Designing a minibinder for a Halomonas four helix bundle protein

The target was a four helix bundle protein from Halomonas, or possibly one domain of it.

Target sequence: MKACDTQIYAATYKLSSEIVSVARHFPRDLKPGLGFPMIDISMRMVLSVYRANFAREGRAEIIEKLLEDLHVLELAVRLSSDQGNVSREKHGEIIELTDSIGRQAYRWMQDAQRRQAPRNNSGKRHGQNG

The site lay mostly on helices, mixing aromatic, aliphatic and charged side chains. The binder had 85 residues and began without a reliably predicted pose.

Starting sequence: MIQKLAKFFLNKLKDLGGSKRSIKYLKEFIELAKKKGVDPKEIKEYEKTVKELEKRLKSKKGEYDNEFDEKVAKIYAKRGLKIIK

Backbone model:
Amino acid sequence: MKACDTQIYAATYKLSSEIVSVARHFPRDLKPGLGFPMIDISMRMVLSVYRANFAREGRAEIIEKLLEDLHVLELAVRLSSDQGNVSREKHGEIIELTDSIGRQAYRWMQDAQRRQAPRNNSGKRHGQNG
Amino acid sequence: MIQKLAKFFLNKLKDLGGSKRSIKYLKEFIELAKKKGVDPKEIKEYEKTVKELEKRLKSKKGEYDNEFDEKVAKIYAKRGLKIIK
Repeated sequence: MKACDTQIYAATYKLSSEIVSVARHFPRDLKPGLGFPMIDISMRMVLSVYRANFAREGRAEIIEKLLEDLHVLELAVRLSSDQGNVSREKHGEIIELTDSIGRQAYRWMQDAQRRQAPRNNSGKRHGQNG
Repeated sequence: MIQKLAKFFLNKLKDLGGSKRSIKYLKEFIELAKKKGVDPKEIKEYEKTVKELEKRLKSKKGEYDNEFDEKVAKIYAKRGLKIIK
């Protein structure tokens, strides 16, 4: 397990904690349609990080889905901030986390793609060396 | 690690209540915890909490509003952008 895998795990866990913290204070009419979906996405992101870390094959695809979820969550947070349900300070803290996760996930995805791209066209699914 | 994650979300959803999706993800956390050899007694407690959340979901008649997912998906697809850096 690489140190960067540990870092992205920690950042994603912290992001989940922040998302739960802000969503629980949403007005009741916004929790079902906005707050709870934000929590759901953060849970799925944590699962994706964990699965990508232990994947023998398809790691890059898992990380790609993680990046898609990250974009959706960033949008949801921006919408929440625009509606006045997330303070400017909390929005900024969350963006620092999502930026950090995004950079780490992108590099992780590129590394996974590199290890999965055999030069002599063998096509075998292995190439994750721990 | 996975045990910490499972416990964290289980505790938070006890207070907030669960949705169909969050309950699905909790079950996935529990299955991963089983594979990692977490104490079966703890696993049973986690599963009991999930059942309580399922009962609360049925009795509340509250559902997630899928409108959020649809609207965000449309915006994301229309932009074709990655918001990461």

Every structure and outcome here was computed, with nothing measured. Each step made swaps in the binder and was compared with the parent sequence, the best design up to then.

Step 1. When I to A at position 2, F to I at position 8 and F to M at position 68 were introduced, the predicted complex was weaker. Neither version had a dependable pose, so contacts could not explain why. The parent sequence stayed.

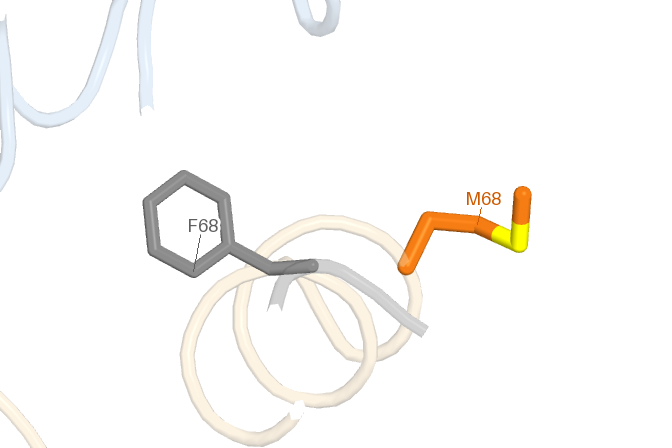
F to M at position 68, with no target residue close enough to draw; close-ups show old side chains in gray, new ones in orange and target residues in blue. These views use one predicted model apiece and draw its polar contacts as dashes; some don't hold up in repeat predictions, and the text doesn't count them.

Step 2. With L to F at position 5 and L to A at position 26, the modelled association seemed to improve greatly. A credible pose appeared. F5, in the binder's first helix, lay against target Y9, T12, Y13 and V46, while A26, in the second, grazed target M43. A broad ring plausibly suited that largely aromatic patch, though the swaps came together. This became the parent sequence.

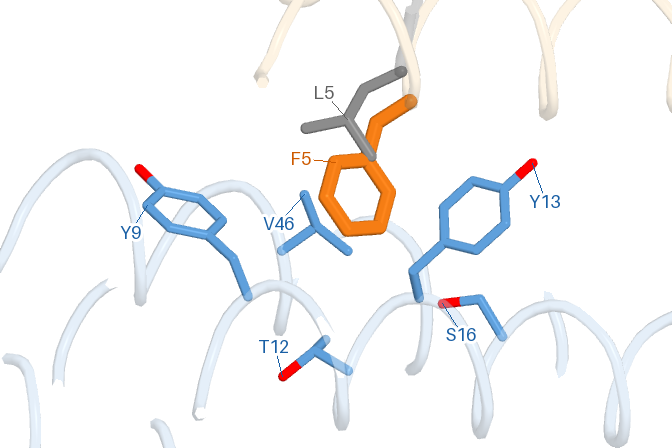
L to F at position 5, with target Y9, T12, Y13, S16 and V46.

Step 3. Once K to L at position 4 and F to Y at position 8 were made, the binder was predicted to grip far more loosely than the parent sequence. Binder K4 had rested on target Y13, and binder F8 on target Y13, S16, S17 and V20. Now the pose was uncertain, perhaps because the added hydroxyl fitted poorly. Both swaps were dropped.

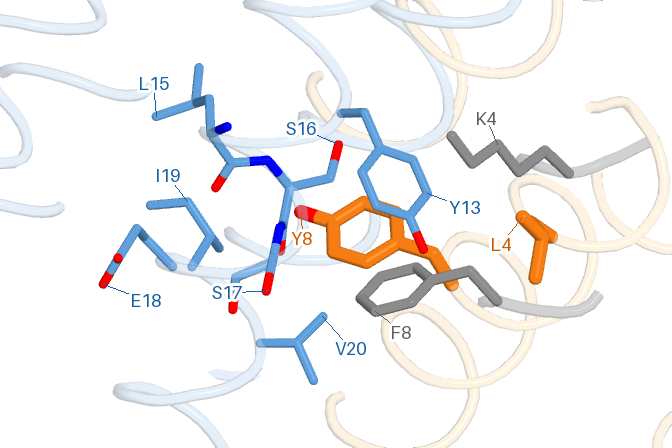
The swaps at positions 4 and 8, overlaid on the earlier pose near target Y13, S16, S17 and V20.

Step 4. When G to I at position 17, Y to Q at position 25 and I to N at position 83 were introduced, the computed complex was much weaker. Binder Y25 had covered target D40, M43, R44 and L47, hydrogen bonding to R44. In the binder's loops, G17 had brushed target F36 and I83 had met target L67. Losing the ring, the flexible glycine or the hydrophobic contact could each explain why no clear pose remained. Nothing was kept.

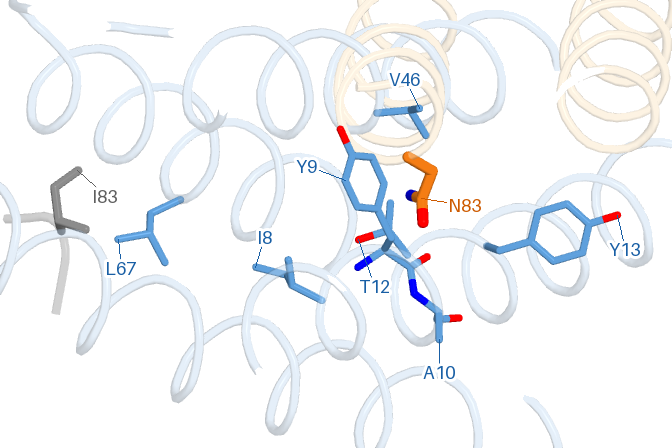
I to N at position 83, overlaid on the earlier pose near target Y9, T12 and L67.

Step 5. With F to Y at position 8 and F to I at position 29, the predicted association deteriorated sharply. Binder F29, in the second helix, had sat on target M43, V46 and L47, a greasy surface that isoleucine might cover less well. The pose again became unreliable with tyrosine at position 8, though that swap was never tested alone. The parent sequence stood.

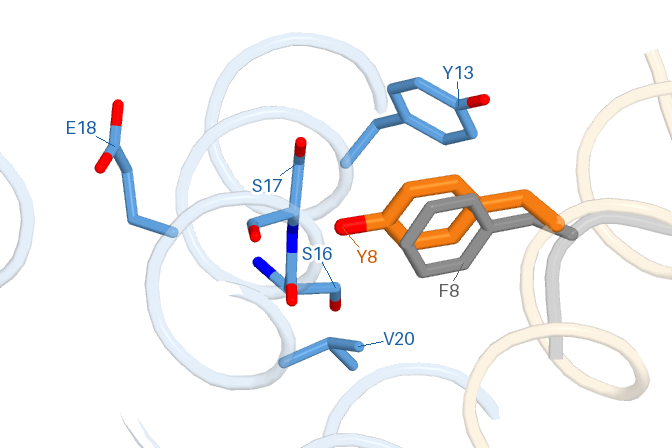
F to Y at position 8, overlaid on the earlier pose near target Y13, S16, S17 and V20.

Step 6. Once S to T at position 19 and R to K at position 21 were made, the binder was expected to grip more tightly. In the binder's loop, T19 preserved serine's hydrogen bond to target D40 and added contact with target F36, probably through its extra methyl group. Binder K21, like the arginine, touched target D40 and sat near the similarly charged R44. Both swaps were carried forward.

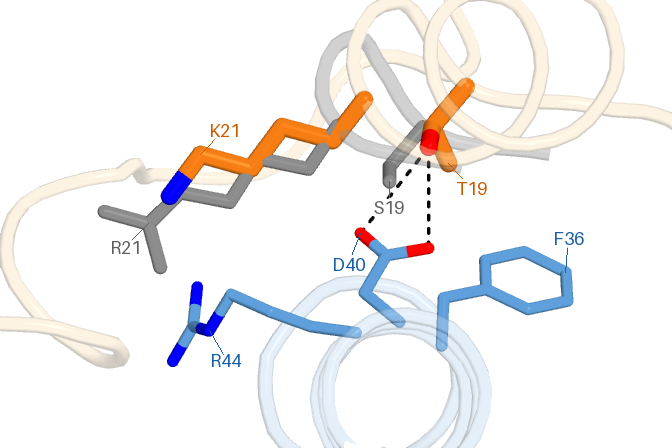
S to T at position 19 and R to K at position 21, with target F36, D40 and R44.

Step 7. When F to L at position 5 and L to I at position 16 were introduced, the modelled complex was far weaker. The binder lost the ring that met target Y9 and Y13, and the leucine that leaned on target R24. As in the starting design, leucine at position 5 came without a trustworthy pose, although isoleucine might also have strained the helix. Neither swap survived.

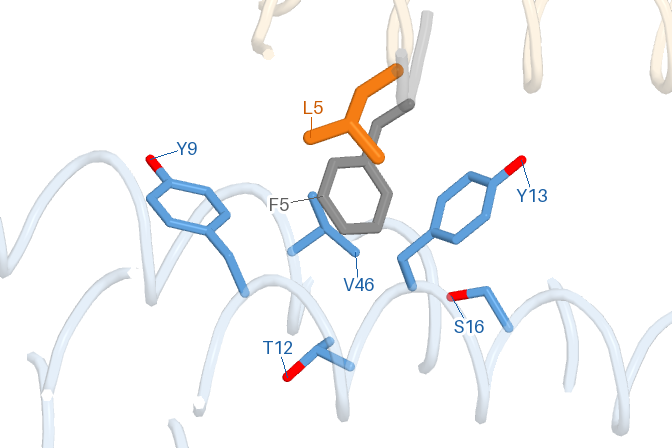
F to L at position 5, with target Y9, T12, Y13, S16 and V46.

Step 8. With F to L at position 68 and Y to D at position 76, the computed association seemed to deteriorate. In the binder's fourth helix, F68 had touched target L34 and P37, and Y76 had touched target L75. Neither smaller replacement held a consistent contact, suggesting lost hydrophobic packing. The parent sequence was retained.

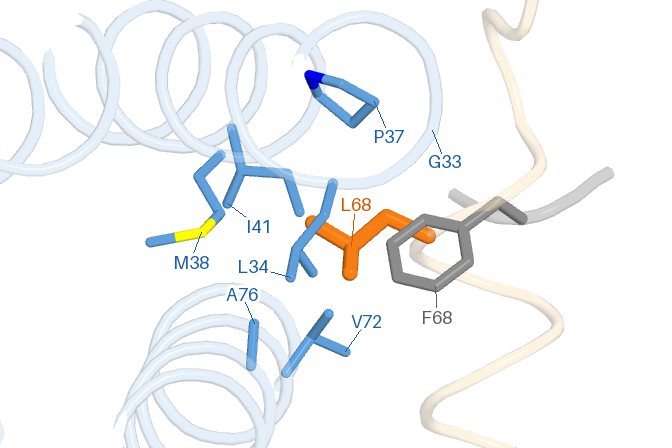
F to L at position 68, with target residues including L34 and P37.

Step 9. Once K to I at position 4 and Y to D at position 25 were made, the predicted grip was much looser. The model could no longer place the binder with confidence. Aspartate would hardly replace a ring across target M43 and L47, and might repel target D40, though losing binder K4 beside target Y13 could also have mattered. Both were discarded.

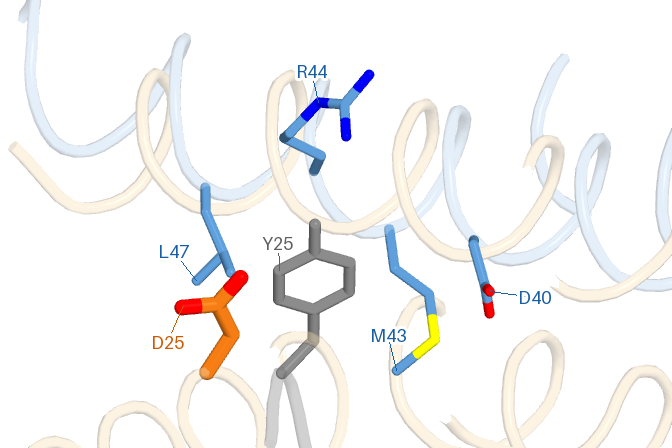
Y to D at position 25, overlaid on the earlier pose near target D40, M43, R44 and L47.

Step 10. When K to Q at position 12, A to L at position 26 and L to I at position 32 were introduced, the predicted complex was tighter. Binder Q12 still touched target V20 and added a hydrogen bond to R24, which also gained a salt bridge from binder D15. Removing a positive charge near that arginine plausibly helped. Binder L26 and S22 now pressed on target M43, I32 kept the contact with target Y50, and F68 left target L34 and P37. All three swaps entered the parent sequence. The return of L26 suggested that F5 had mattered more in step 2.

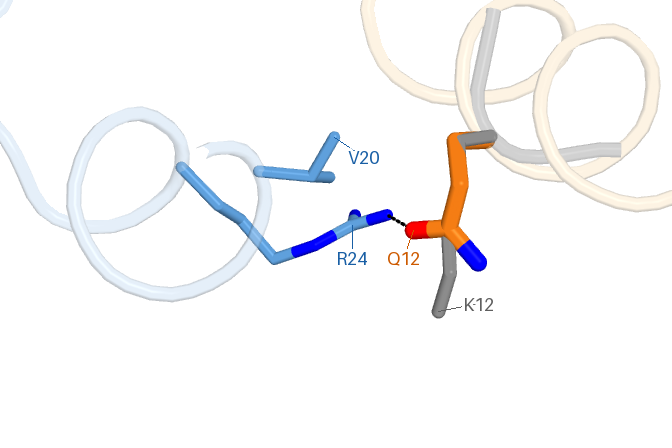
K to Q at position 12, with target V20 and R24.

Step 11. With F to V at position 5 and L to Y at position 16, the modelled association worsened greatly. Binder V5 reached target Y9 and Y13 but not T12 or V46, and Y16 met target F36 and I39 rather than R24. The pose shifted, parting binder F8 from target S16 and binder L26 from target M43. New contacts, including a salt bridge from binder E28 to target R51, apparently could not compensate. The parent sequence stayed.

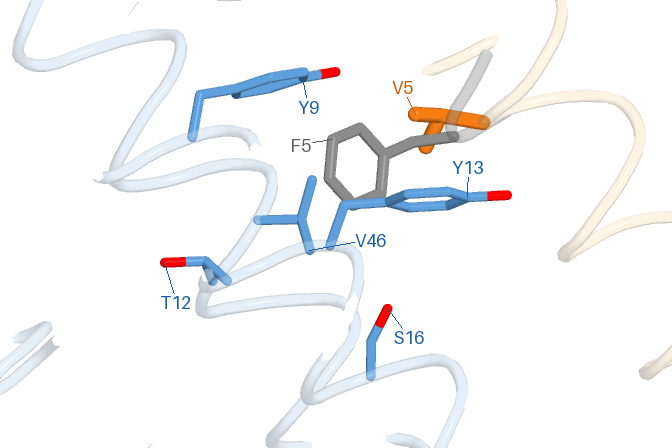
F to V at position 5, with target Y9, T12, Y13, S16 and V46.

Step 12. Once F to M at position 29 and L to A at position 81 were made, the binder was predicted to hold far more loosely. No convincing pose remained. Binder L81 had lacked any stable target contact, so suspicion fell on losing the ring over target M43, V46 and L47, though an effect on the binder's fold was possible. Neither swap was kept.

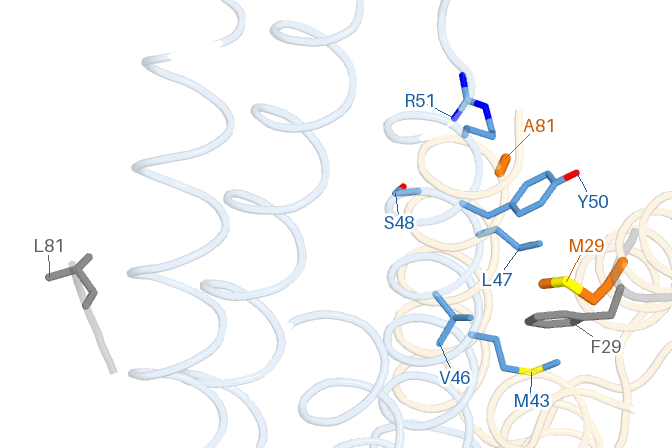
The swaps at positions 29 and 81, overlaid on the earlier pose near target M43, V46 and L47.

Step 13. When F to A at position 5 and A to Y at position 77 were introduced, the computed complex was much weaker. The binder took a different pose, with A5 merely skimming target Y50 and Y77 losing alanine's light contact with target H71. A methyl group was presumably too small for the patch F5 had filled. Both were set aside.

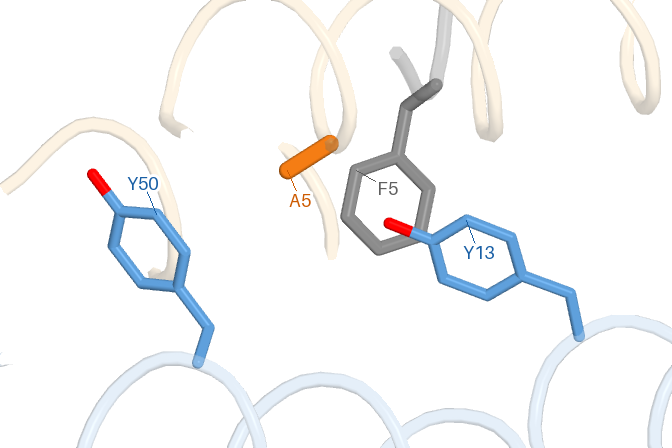
F to A at position 5, with the old binder overlaid on the new pose near target Y13 and Y50.

Step 14. With F to L at position 5 and Q to K at position 12, the predicted association fell off steeply. In a shifted pose, binder L5 kept target Y13 and V46 but missed Y9 and T12. Binder K12 put a positive charge beside target R24, and both the hydrogen bond and the salt bridge from binder D15 vanished. Poorer packing and repulsion may both have contributed. The parent sequence stood.

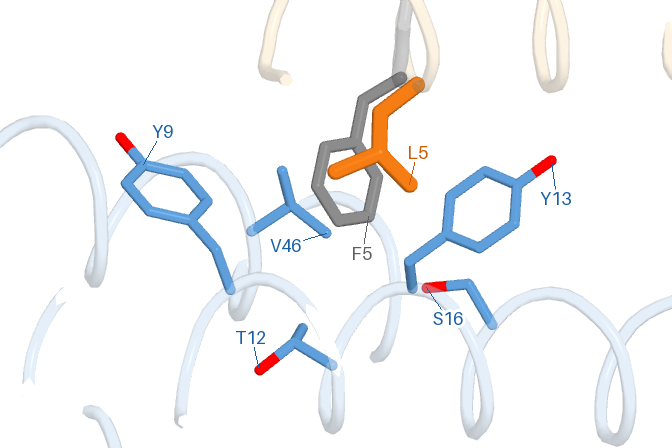
F to L at position 5, with target Y9, T12, Y13, S16 and V46.

Step 15. Once L to I at position 10 and E to I at position 52 were made, the binder was expected to grip about as tightly as the parent sequence. Neither position, in the binder's first and third helices, consistently touched the target before or after, although binder F5 lost contact with target Y9. The swaps were not adopted.

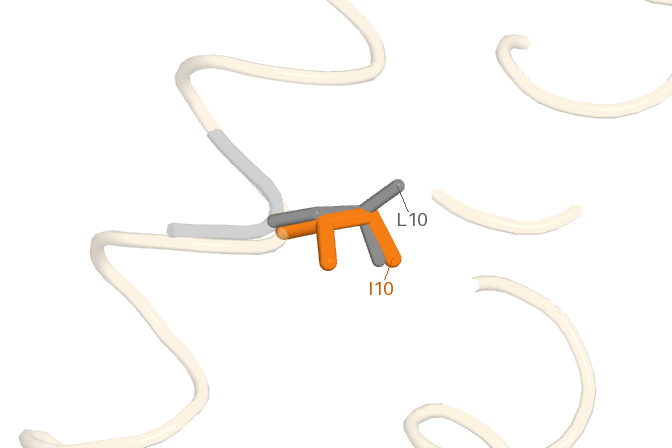
L to I at position 10, with no target residue close enough to draw.

Step 16. When Y to L at position 25 and K to I at position 74 were introduced, the modelled complex was far weaker. The pose became uncertain. Binder K74 had made no lasting target contact, which pointed to Y25: leucine offered neither its broad ring nor its hydrogen bond to target R44. Both swaps were dropped.

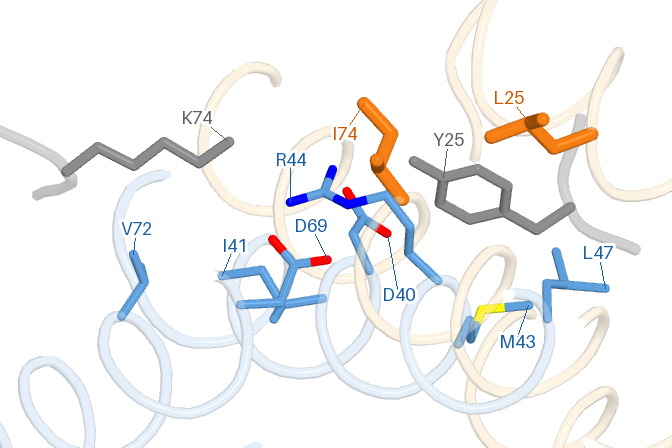
The swaps at positions 25 and 74, overlaid on the earlier pose near target D40, M43, R44 and L47.

The best design came from step 10. It carried F5, Q12, T19, K21 and I32 as changes from the start, and was predicted to bind far better, with a confidently modelled interface.

Final sequence: MIQKFAKFFLNQLKDLGGTKKSIKYLKEFIEIAKKKGVDPKEIKEYEKTVKELEKRLKSKKGEYDNEFDEKVAKIYAKRGLKIIK

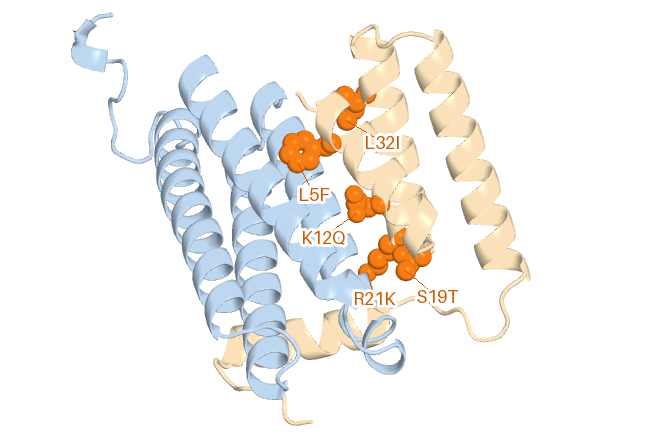
The final complex, with the target pale blue, the binder pale orange and side chains that differ from the start as orange spheres.

So what did this target want? The predictions favored aromatic side chains on the binder's first two helices: F5 against target Y9, T12, Y13 and V46; F8 against Y13, S16, S17 and V20; Y25 across D40, M43, R44 and L47; and F29 on M43, V46 and L47. Binder F9, never varied, also met that surface, as did the aliphatic L26 and I32. Around this core, they favored polar partners: binder Q12 and D15 for target R24, and binder T19 for target D40.

They disfavored smaller side chains at binder positions 5, 25 and 29, tyrosine at 8, and a positive charge at 12. Replacing binder K4 or L16 also accompanied large predicted losses. Since swaps always came in groups, each preference remained an inference, best supported where it recurred, as at positions 5 and 25.